Swapping residues in a nanobody against a GIY-YIG domain-containing protein

The target is a GIY-YIG domain-containing protein from Pseudomonadota, and the binder is a nanobody, numbered here sequentially along the chain.

Target sequence: MRERTPCVYILASRPRGTLYIGVTSDLPGRLYQHRNGVTAGFVARYNVQRLVYFETCEAMDGAIAREKQLKRWHREWKLNLIERANPEWNDLASGLGIAEPLSPGD

Starting nanobody: QVQLVESGGGLVQSGDSLRLSCTASGRISLFQKLGWYRQAPGKRRELVADIFNGGSTNYADSVKGRFTISRDNTKDTVYLQMNSLKPEDTAVYYCNASRGLGSRDYWGKGTQVTVSS

Computed backbone of the complex, before any changes:
């Protein structure tokens, strides 16, 4: 039985590129969906797939509140938050054991 | 319910090296930050080093150039390589893991490091 871990995460198209902020209780599963084209919308339209930041929470309502907070931040504040923890803009998904991002002509 | 277990402490002489290990009972890849703190008798617990999931590291000024933190997500283990040890480094060293802002941290029970002159 897979553990559920509430998370807030940020995807980027490239270092300092287009950002997507999401929330999930299953970050590995959600990333798999993004990268294999299961989810429609912004991520697919703008090829925003690199996991550049995440926080795990004990409860889903905390993760949702954090997501709403981050969505209201100025872009530069979000970039600074990311760069404090991940200055090289590394794809953090490989540390979770997830396949490399799809890049079919990007 | 993640448990953190430190190992590698001991008694050494000034100038020696030690490597501390901290093994987690869960996946360390889901933590935003892992770190080492220390507490000497009569003093407050202080940060020694931490490492973020993106690879960024921070060190206390007193250990820069001598200590190195690293992590191995496949072994769920974080390490502290301590070189050129000094009597001032004598303390109980604690492993710490953080999920992010607003979440409680996880702590190990600590391992004693004693550096004799």
């Amino acid at each position: 039985m897979r553990e559920r871990t509430p998370c807030v995460y940020i995807l980027a198209s490239r270092p300092r590129g287009t950002l997507y902020i999401g929330v999930t209780s299953d970050l590995p599963g959600r990333l798999y969906q993004h990268r294999n084209g299961v989810t429609a919308g912004f991520v697919a339209r703008y090829n925003v797939q690199r996991l550049v930041y995440f926080e795990t929470c004990e409860a889903m309502d905390g993760a949702i509140a954090r997501e709403k907070q981050l969505k209201r931040w100025h872009r530069e504040w979000k970039l600074n938050l990311i760069e404090r923890a991940n200055p090289e803009w590394n794809d953090l998904a490989s540390g979770l054991g997830i396949a490399e991002p799809l890049s079919p002509g990007d | 319910q993640v448990q953190l277990v430190e190992s590698g402490g001991g008694l050494v002489q000034s100038g020696d090296s030690l490597r501390l290990s901290c093994t987690a009972s869960g996946r360390i890849s889901l933590f935003q930050k892992l770190g080492w703190y220390r507490q000497a008798p009569g003093k407050r617990r202080e940060l020694v080093a931490d490492i973020f999931n993106g690879g960024s590291t921070n060190y206390a000024d007193s250990v820069k150039g001598r200590f190195t933190i690293s992590r191995d997500n496949t072994k769920d283990t974080v390490y502290l390589q301590m070189n050129s040890l000094k009597p001032e480094d004598t303390a109980v060293y604690y492993c710490n893991a953080s999920r992010g802002l607003g979440s409680r941290d996880y702590w190990g029970k600590g391992t004693q490091v004693t550096v004799s002159s």

Every structure and every outcome described here was computed, not measured at the bench. Each variant is compared with the incumbent, meaning the best design so far.

Is the nanobody predicted to bind the target better with Asn53Tyr, Ser56Trp, Arg99Leu and Arg104Tyr? In the starting design, Asn53 and Ser56 in CDR2 rest against the target's Phe54 and Pro87. In CDR3, Arg99 pairs backbone to backbone with the target's Thr56, and its side chain also hydrogen-bonds to and packs against that residue. Arg104 only grazes Glu58. The prediction is no, worse, so the start remains the incumbent. The model can't place this variant with confidence, so its new contacts are unknown. One likely factor is that leucine can't replace the hydrogen bond from arginine's side chain.

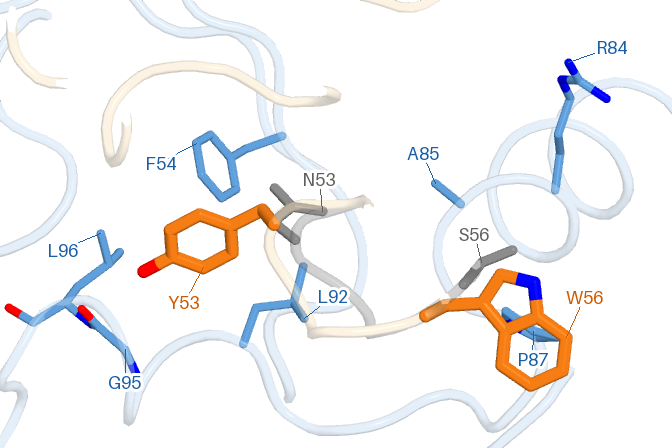
Asn53Tyr and Ser56Trp near the target's Phe54, Pro87 and Leu92, with the old side chains in gray, the new ones in orange and the target's residues in blue. In every panel, a dashed line is a polar contact in that particular model; some don't hold up in repeat predictions, and the text doesn't count them.

Were the binder to carry Ser29Ala, Leu30Ile, Phe52Ile and Leu101Ile, how would it fare against the incumbent? Ser29 packs against the target's Leu96, Leu30 gives a backbone hydrogen bond to Thr56, Phe52 sits on Ala85, and Leu101 lightly touches Glu55 and Arg66. It would likely be far worse, and the incumbent stands. No reliable pose emerges to show what replaced those contacts. Losing the aromatic ring at position 52 may contribute, but the four swaps can't be separated.

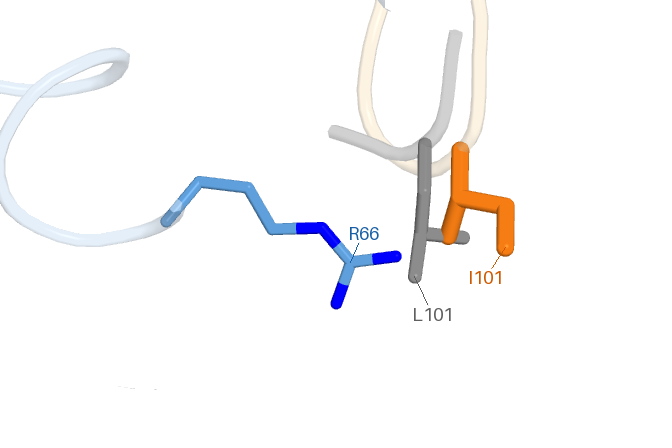
Leu101Ile in CDR3, beside the target's Arg66.

How does Ser103Ile rate as a modification to the predicted binding? Ser103, in CDR3, makes only light contact with the target's Thr56, Cys57 and Glu58. The swap is harmful, most likely, and the incumbent is unchanged. The interface of this variant isn't resolved clearly enough to read. Isoleucine is bulkier and greasier than serine, which may be a poor match for a spot beside a charged glutamate.

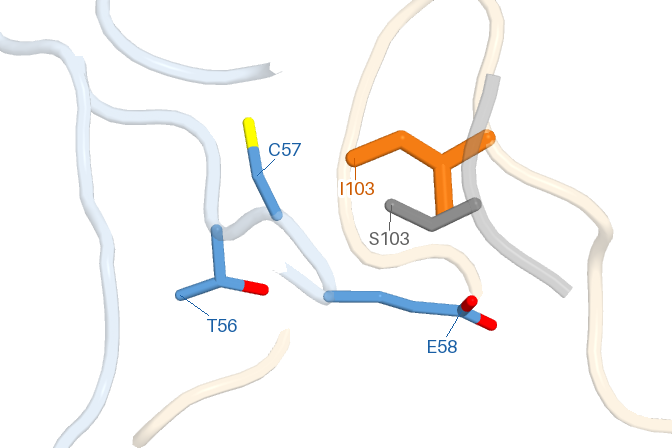
Ser103Ile, with the target's Thr56, Cys57 and Glu58.

Which direction does predicted binding move with Phe52Tyr? Phe52, in CDR2, packs against the target's Ala85. The predicted direction is upward, and Tyr52 is carried forward in a new incumbent. The listed contact is the same as before, with Tyr52 packing on Ala85, so the contacts don't explain the gain. Tyrosine keeps the aromatic ring and adds a polar hydroxyl, which may help in some way the contacts don't capture.

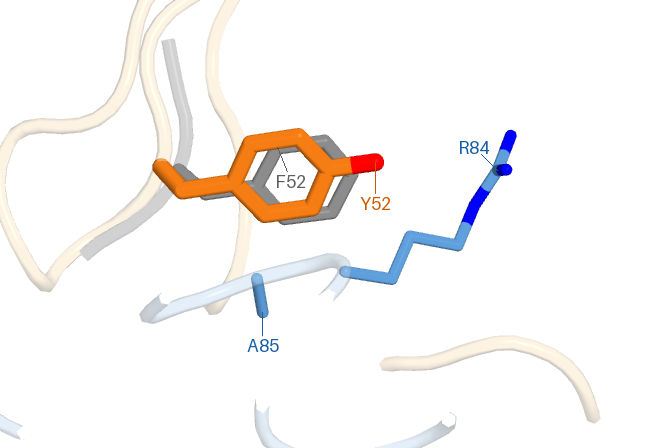
Phe52Tyr over the target's Arg84 and Ala85.

Is the binder expected to hold the target better with Ser29Ala and Arg99Leu? Ser29 now brushes the target's Phe54, Gly95 and Leu96, while Arg99 still holds Thr56 through its backbone and its side chain. The prediction is no, far worse, and the incumbent stays. Here the new contacts can be read: Ala29 packs on Leu96, and Leu99 keeps the backbone pairing and the packing on Thr56 but loses the side chain's hydrogen bond. That loss is the likeliest reason, although the two swaps came together.

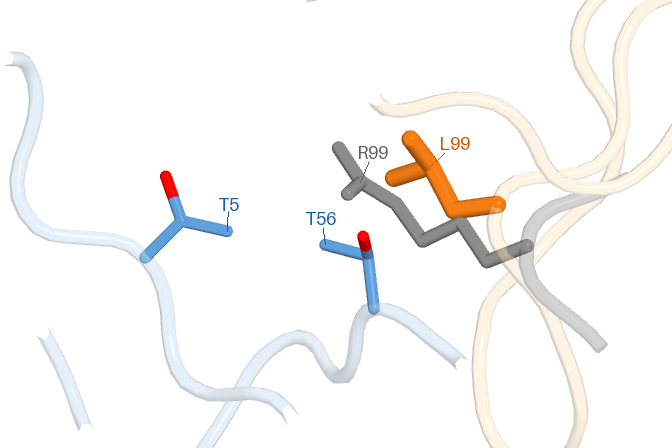
Arg99Leu beside the target's Thr5 and Thr56.

Were the binder to carry Gly54Asn, how would it compare with the incumbent? Gly54, in CDR2, has no side chain and reaches the target through a backbone hydrogen bond to Asn90. The variant would likely be far worse, so Gly54 stays. Its pose is too uncertain to say whether that bond survives. With only one swap made, the predicted setback belongs to asparagine, whose side chain may simply be too large for the space.

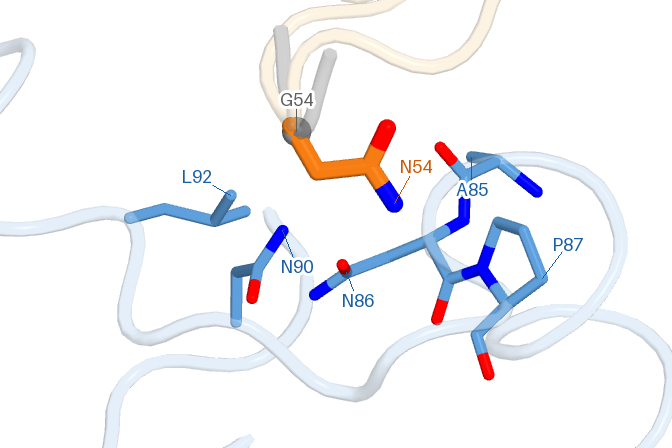
Gly54Asn, laid onto the earlier design's pose, near the target's Ala85, Asn86, Pro87 and Asn90.

How does Asn53Leu rate as a change to the binder? Asn53 packs against the target's Phe54 and Leu92. It is strongly harmful, most likely, and the incumbent keeps its asparagine. The model offers no dependable picture of Leu53. The result is a puzzle, because a greasy leucine might be expected to suit two greasy neighbors, and the contacts don't explain why it fares so poorly.

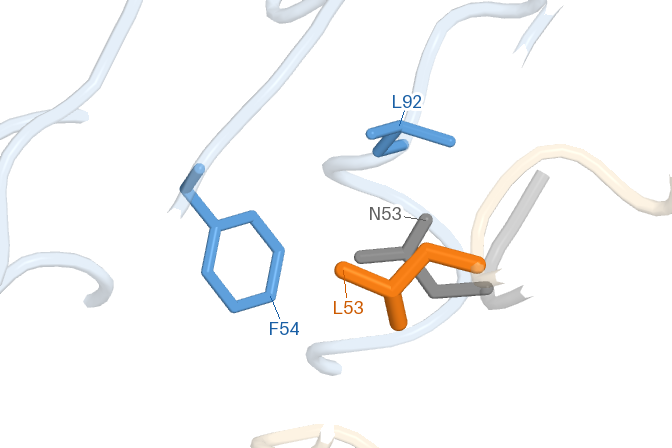
Asn53Leu, with the target's Phe54 and Leu92.

Which way does predicted binding move with Asn53Gln, Gly54Thr, Arg99Asn and Leu101Met? The residues being replaced are Asn53 on the target's Phe54 and Leu92, Gly54 with its backbone bond to Asn90, Arg99 on Thr56, and Leu101, which skims Glu55, Arg66 and Leu81. Binding is predicted to move sharply downward, and nothing is carried forward. The replacements can't be located with any certainty. Asparagine is shorter than arginine and uncharged, so it may not do Arg99's job, but any of the four could share the blame.

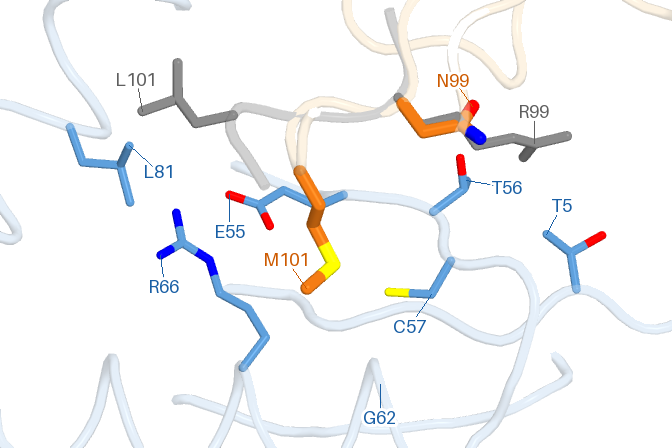
Arg99Asn and Leu101Met among the target's Glu55, Thr56, Arg66 and Leu81.

Is tighter binding predicted with Arg99Glu and Ser103Gly? Arg99 is the residue anchored to the target's Thr56, and Ser103 makes slight contact with the same threonine. No, the variant is predicted to be far worse, and the incumbent holds. The new arrangement is left unresolved. Arg99Glu turns a positive charge into a negative one close to a stretch of the target that carries Glu55 and Glu58, so repulsion between like charges is a plausible cause.

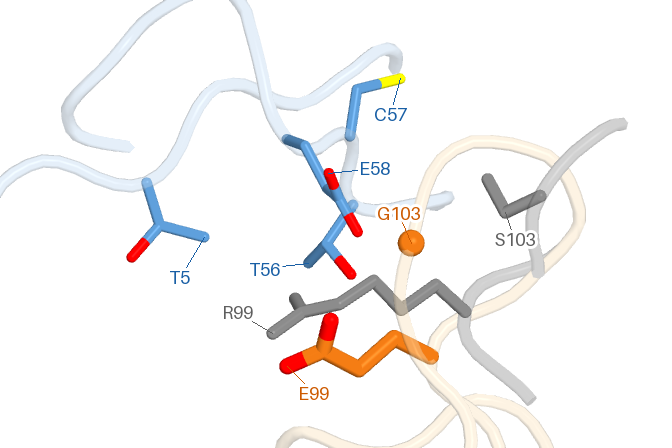
Arg99Glu and Ser103Gly near the target's Thr5, Thr56, Cys57 and Glu58.

Were the binder to carry Arg27Ser, Tyr52Phe, Gly54Asp and Arg99Gly, how would it do? Arg27 in CDR1 just meets the target's Arg2, Tyr52 packs on Ala85, Gly54 bonds through its backbone to Asn90, and Arg99 grips Thr56. It would likely be far worse than the incumbent, which is kept. No trustworthy contacts can be drawn for the variant. Glycine removes the whole side chain at position 99, and with it the hydrogen bond and packing it supplied, though three other swaps are mixed in.

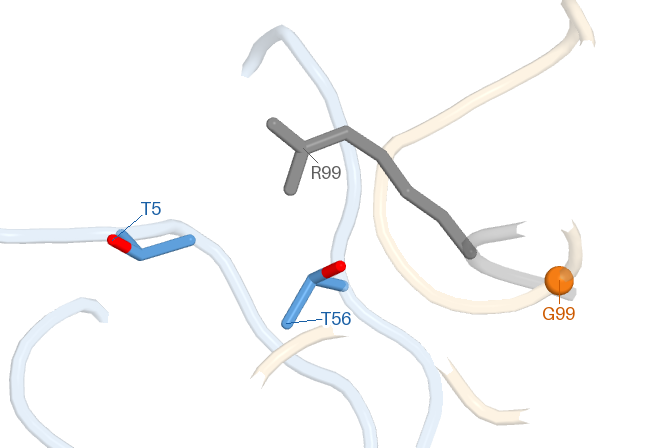
Arg99Gly, laid onto the earlier design's pose, beside the target's Thr5 and Thr56.

How do Ser29Leu, Gln32Phe, Tyr52Met and Ser56Ile rate together? Ser29 touches the target's Phe54, Gly95 and Leu96 lightly. Gln32, in CDR1, uses its side chain to hydrogen-bond to Tyr53 and to the backbone of Phe54. Tyr52 packs on Ala85 and Ser56 on Pro87. The set is very harmful, most likely, and is dropped. How the new side chains sit remains unclear. Methionine lacks tyrosine's aromatic ring, which may be part of the trouble, but the swaps can't be told apart.

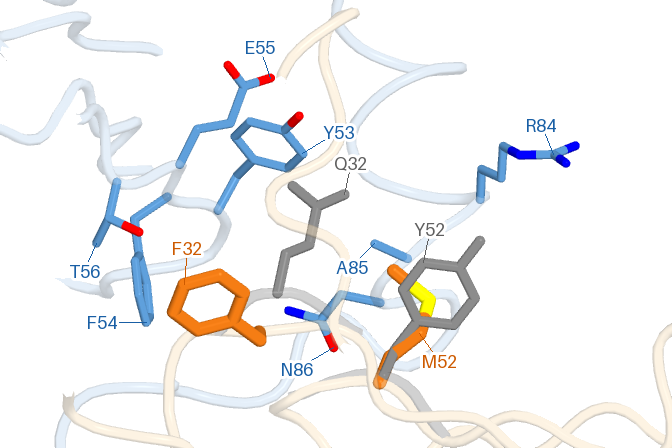
Gln32Phe and Tyr52Met, laid onto the earlier design's pose, near the target's Tyr53, Phe54, Arg84 and Ala85.

In which direction do Leu30Gly, Tyr52His, Gly100Glu and Tyr106Val push the predicted binding? Leu30 packs on the target's Thr5 and gives a backbone hydrogen bond to Thr56, and Tyr52 packs on Ala85. In CDR3, Gly100 skims Glu55 and Tyr106 skims Glu58. The push is predicted to be steeply downward, and the incumbent remains. The variant's contacts can't be stated with confidence. Glu100 would bring a negative charge near the target's own Glu55, one possible reason among four swaps.

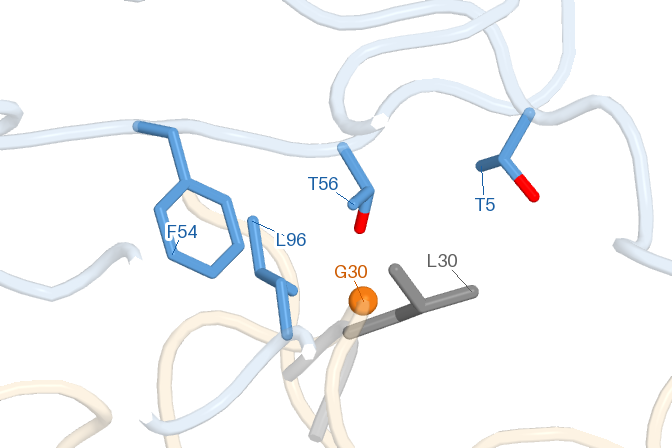
Leu30Gly, with the target's Thr5, Phe54, Thr56 and Leu96.

Is the binder expected to do better with Leu30Lys and Tyr52Phe? Leu30 packs on the target's Thr5 and bonds through its backbone to Thr56, while Tyr52 covers Ala85. No, the prediction is far worse, so both residues stay. Again there is no firm pose to inspect. Lysine puts a charge where a greasy side chain had been packing, which may be costly, although Tyr52Phe could contribute as well.

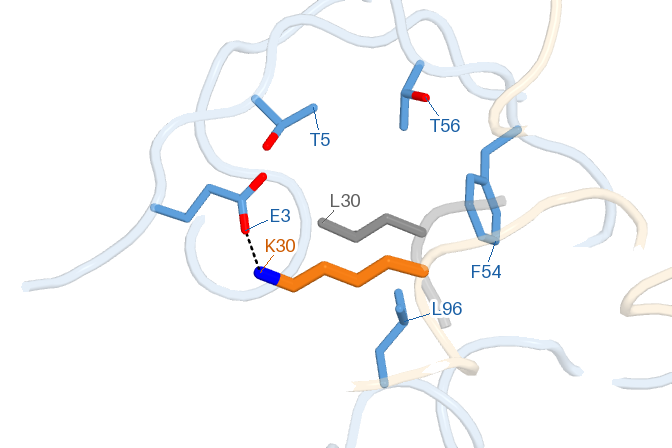
Leu30Lys near the target's Glu3, Thr5, Thr56 and Leu96.

Were the binder to carry Gly54Ser and Gly102Asp, how would it fare? Gly54 contributes its backbone hydrogen bond to the target's Asn90, and Gly102, in CDR3, has no steady contact with the target. It would likely be better than the incumbent, so Ser54 and Asp102 are both carried forward. Ser54 keeps the bond to Asn90, packs on Asn86, and adds a side-chain hydrogen bond to the backbone of Ala85. Asp102 forms a salt bridge with Arg66, and Leu30 now also packs on Thr56. The attraction between opposite charges at Asp102 and Arg66 is a natural explanation, but the serine may deserve part of the credit.

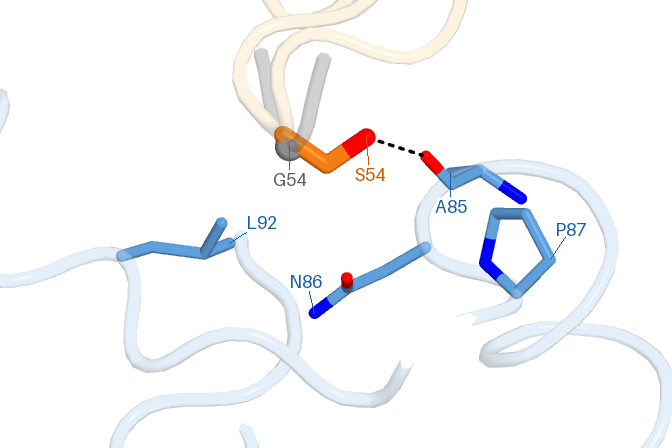
Gly54Ser, with the target's Ala85, Asn86, Pro87 and Leu92.

How do Ser29Ala, Gln32Val, Ser98Lys and Arg104Pro rate as a set? Ser29 lightly touches the target's Phe54, Gly95 and Leu96. Gln32 hydrogen-bonds to Tyr53 and to the backbone of Phe54, and packs on Tyr53 and Ala85. Ser98 and Arg104 have no steady contact. The set is beneficial, most likely, and all four swaps join the incumbent. Ala29 keeps the same light touches, and Val32 gives up the hydrogen bonds but still packs on Tyr53. Nearby, the binder's Leu101 gains a backbone hydrogen bond to Tyr53 and packs on Tyr53 and Ala85. The smaller, greasier valine may favor that shift, but no swap was tested alone.

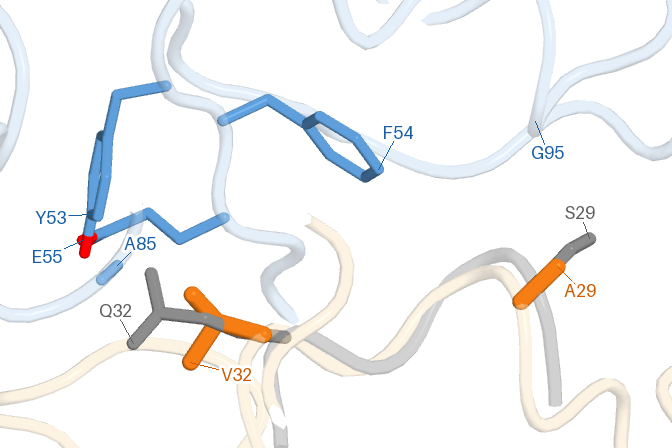
Gln32Val and Ser29Ala near the target's Tyr53, Phe54, Ala85 and Gly95.

Which direction does predicted binding take with Ala29Thr, Leu30Gln, Val32Phe and Ser56Trp? Ala29 has only light contacts, Leu30 packs on the target's Thr5 and Thr56 and bonds to Thr56 through its backbone, Val32 packs on Tyr53, and Ser56 packs on Pro87. The predicted direction is far downward, and the incumbent is untouched. The model gives no settled placement for the new residues. Tryptophan is much larger than serine and may not fit beside Pro87, though the other swaps could matter just as much.

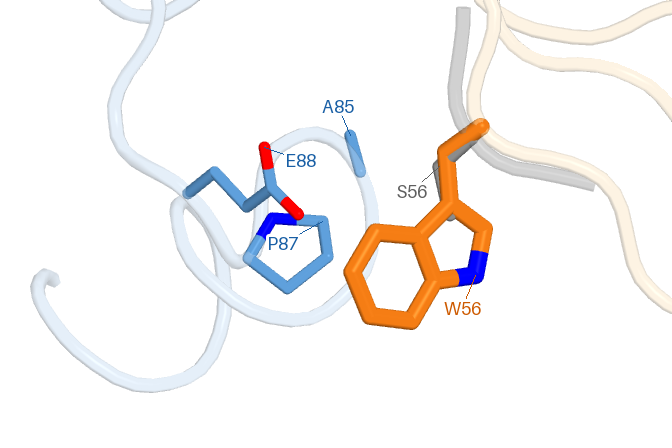
Ser56Trp, laid onto the earlier design's pose, near the target's Ala85, Pro87 and Glu88.

Is a stronger binder predicted with Ala29Val, Leu30Ala, Tyr52Phe and Arg99Ser? Ala29 brushes the target's Phe54, Gly95 and Leu96, Leu30 holds Thr5 and Thr56, Tyr52 packs on Arg84 and Ala85, and Arg99 grips Thr56. No, the variant is predicted to be far worse, and none of the four is kept. Val29 has no steady contact, Ala30 merely grazes Thr56, and Ser99 retains only the backbone pairing. Phe52 packs just as Tyr52 did. The shorter side chains at 30 and 99 probably leave too little surface in contact.

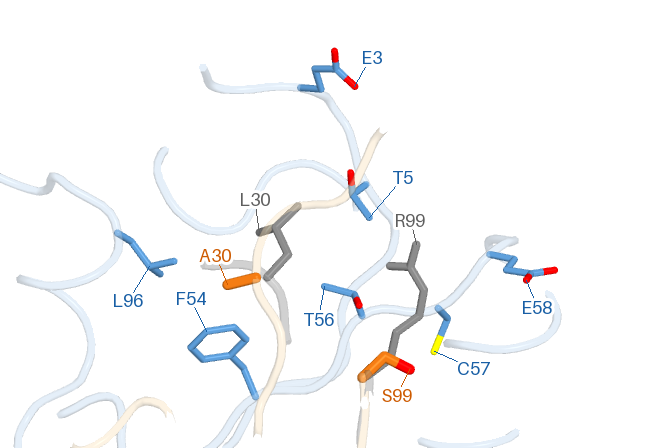
Arg99Ser and Leu30Ala, with the target's Thr5, Phe54, Thr56 and Leu96.

Were the binder to carry Tyr52Ala and Gly100Ala, how would it compare? Tyr52 packs on the target's Arg84 and Ala85, and Gly100 lightly meets Tyr53 and Glu55. It would likely be worse than the incumbent, which stays. Ala52 still reaches Ala85 but not Arg84, while Ala100 packs on Glu55. Elsewhere, Leu30 and Val32 lose their packing on Thr56 and Tyr53, and Leu101 loses its backbone bond to Tyr53. Losing the large aromatic side chain at 52 is a likely cause, with Gly100Ala a possible partner.

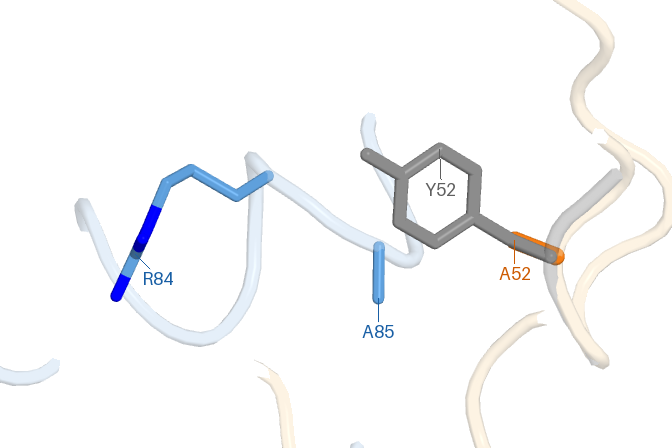
Tyr52Ala over the target's Arg84 and Ala85.

How do Ser54Val, Ser56Ile, Arg99Tyr and Leu101Glu rate? Ser54 hydrogen-bonds to the target's Ala85 and Asn90 and packs on Asn86, Ser56 packs on Pro87, and Arg99 grips Thr56. Leu101 bonds through its backbone to Tyr53 and packs on Tyr53, Leu81, Arg84 and Ala85. The set is severely harmful, most likely, and is not adopted. Its contacts can't be read reliably. Glu101 would put a charge where leucine rests against greasy Leu81 and Ala85, a plausible fault among several.

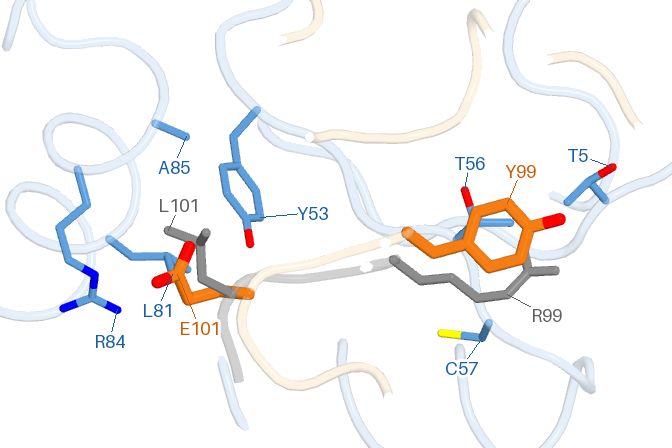
Leu101Glu and Arg99Tyr near the target's Tyr53, Thr56, Leu81 and Ala85.

The best design overall is therefore the incumbent carrying Ser29Ala, Gln32Val, Phe52Tyr, Gly54Ser, Ser98Lys, Gly102Asp and Arg104Pro. Its predicted binding is far better than the start's, and its modelled interface is confident.

Final nanobody: QVQLVESGGGLVQSGDSLRLSCTASGRIALFVKLGWYRQAPGKRRELVADIYNSGSTNYADSVKGRFTISRDNTKDTVYLQMNSLKPEDTAVYYCNAKRGLDSPDYWGKGTQVTVSS

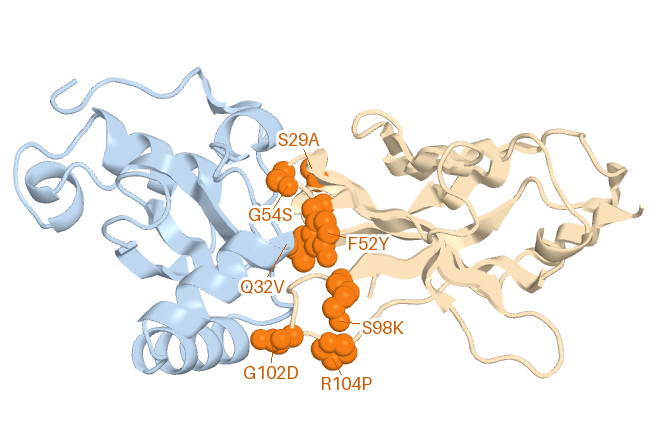
The whole final complex, with the target in pale blue, the binder in pale orange, and the side chains that differ from the start as orange spheres.

What does this target want from a binder? The predictions favor arginine at 99, paired with the target's Thr56 through both backbone and side chain. Every replacement tried there ranked lower, though always alongside other swaps. They also favor greasy leucines at 30, against Thr5 and Thr56, and at 101, among Tyr53, Leu81, Arg84 and Ala85. Every substitute at these two positions, whether polar, charged, trimmed or merely reshaped, appeared only in losing sets.

Position 52 favors tyrosine over phenylalanine, as a single swap showed, and smaller or non-aromatic side chains there came only with losses. Position 54 wants something small: serine arrived with a gain, while asparagine fared far worse on its own. Asn53 and Ser103 are best left alone, since Leu53 and Ile103 each ranked lower as single swaps, and bulky residues at 56 look risky. An acidic residue at 102 suits the target's Arg66 and Arg84, whereas acids at 99 or 100, near Glu55 and Glu58, are best avoided. Valine at 32 seems welcome, but its share of the credit remains unproven.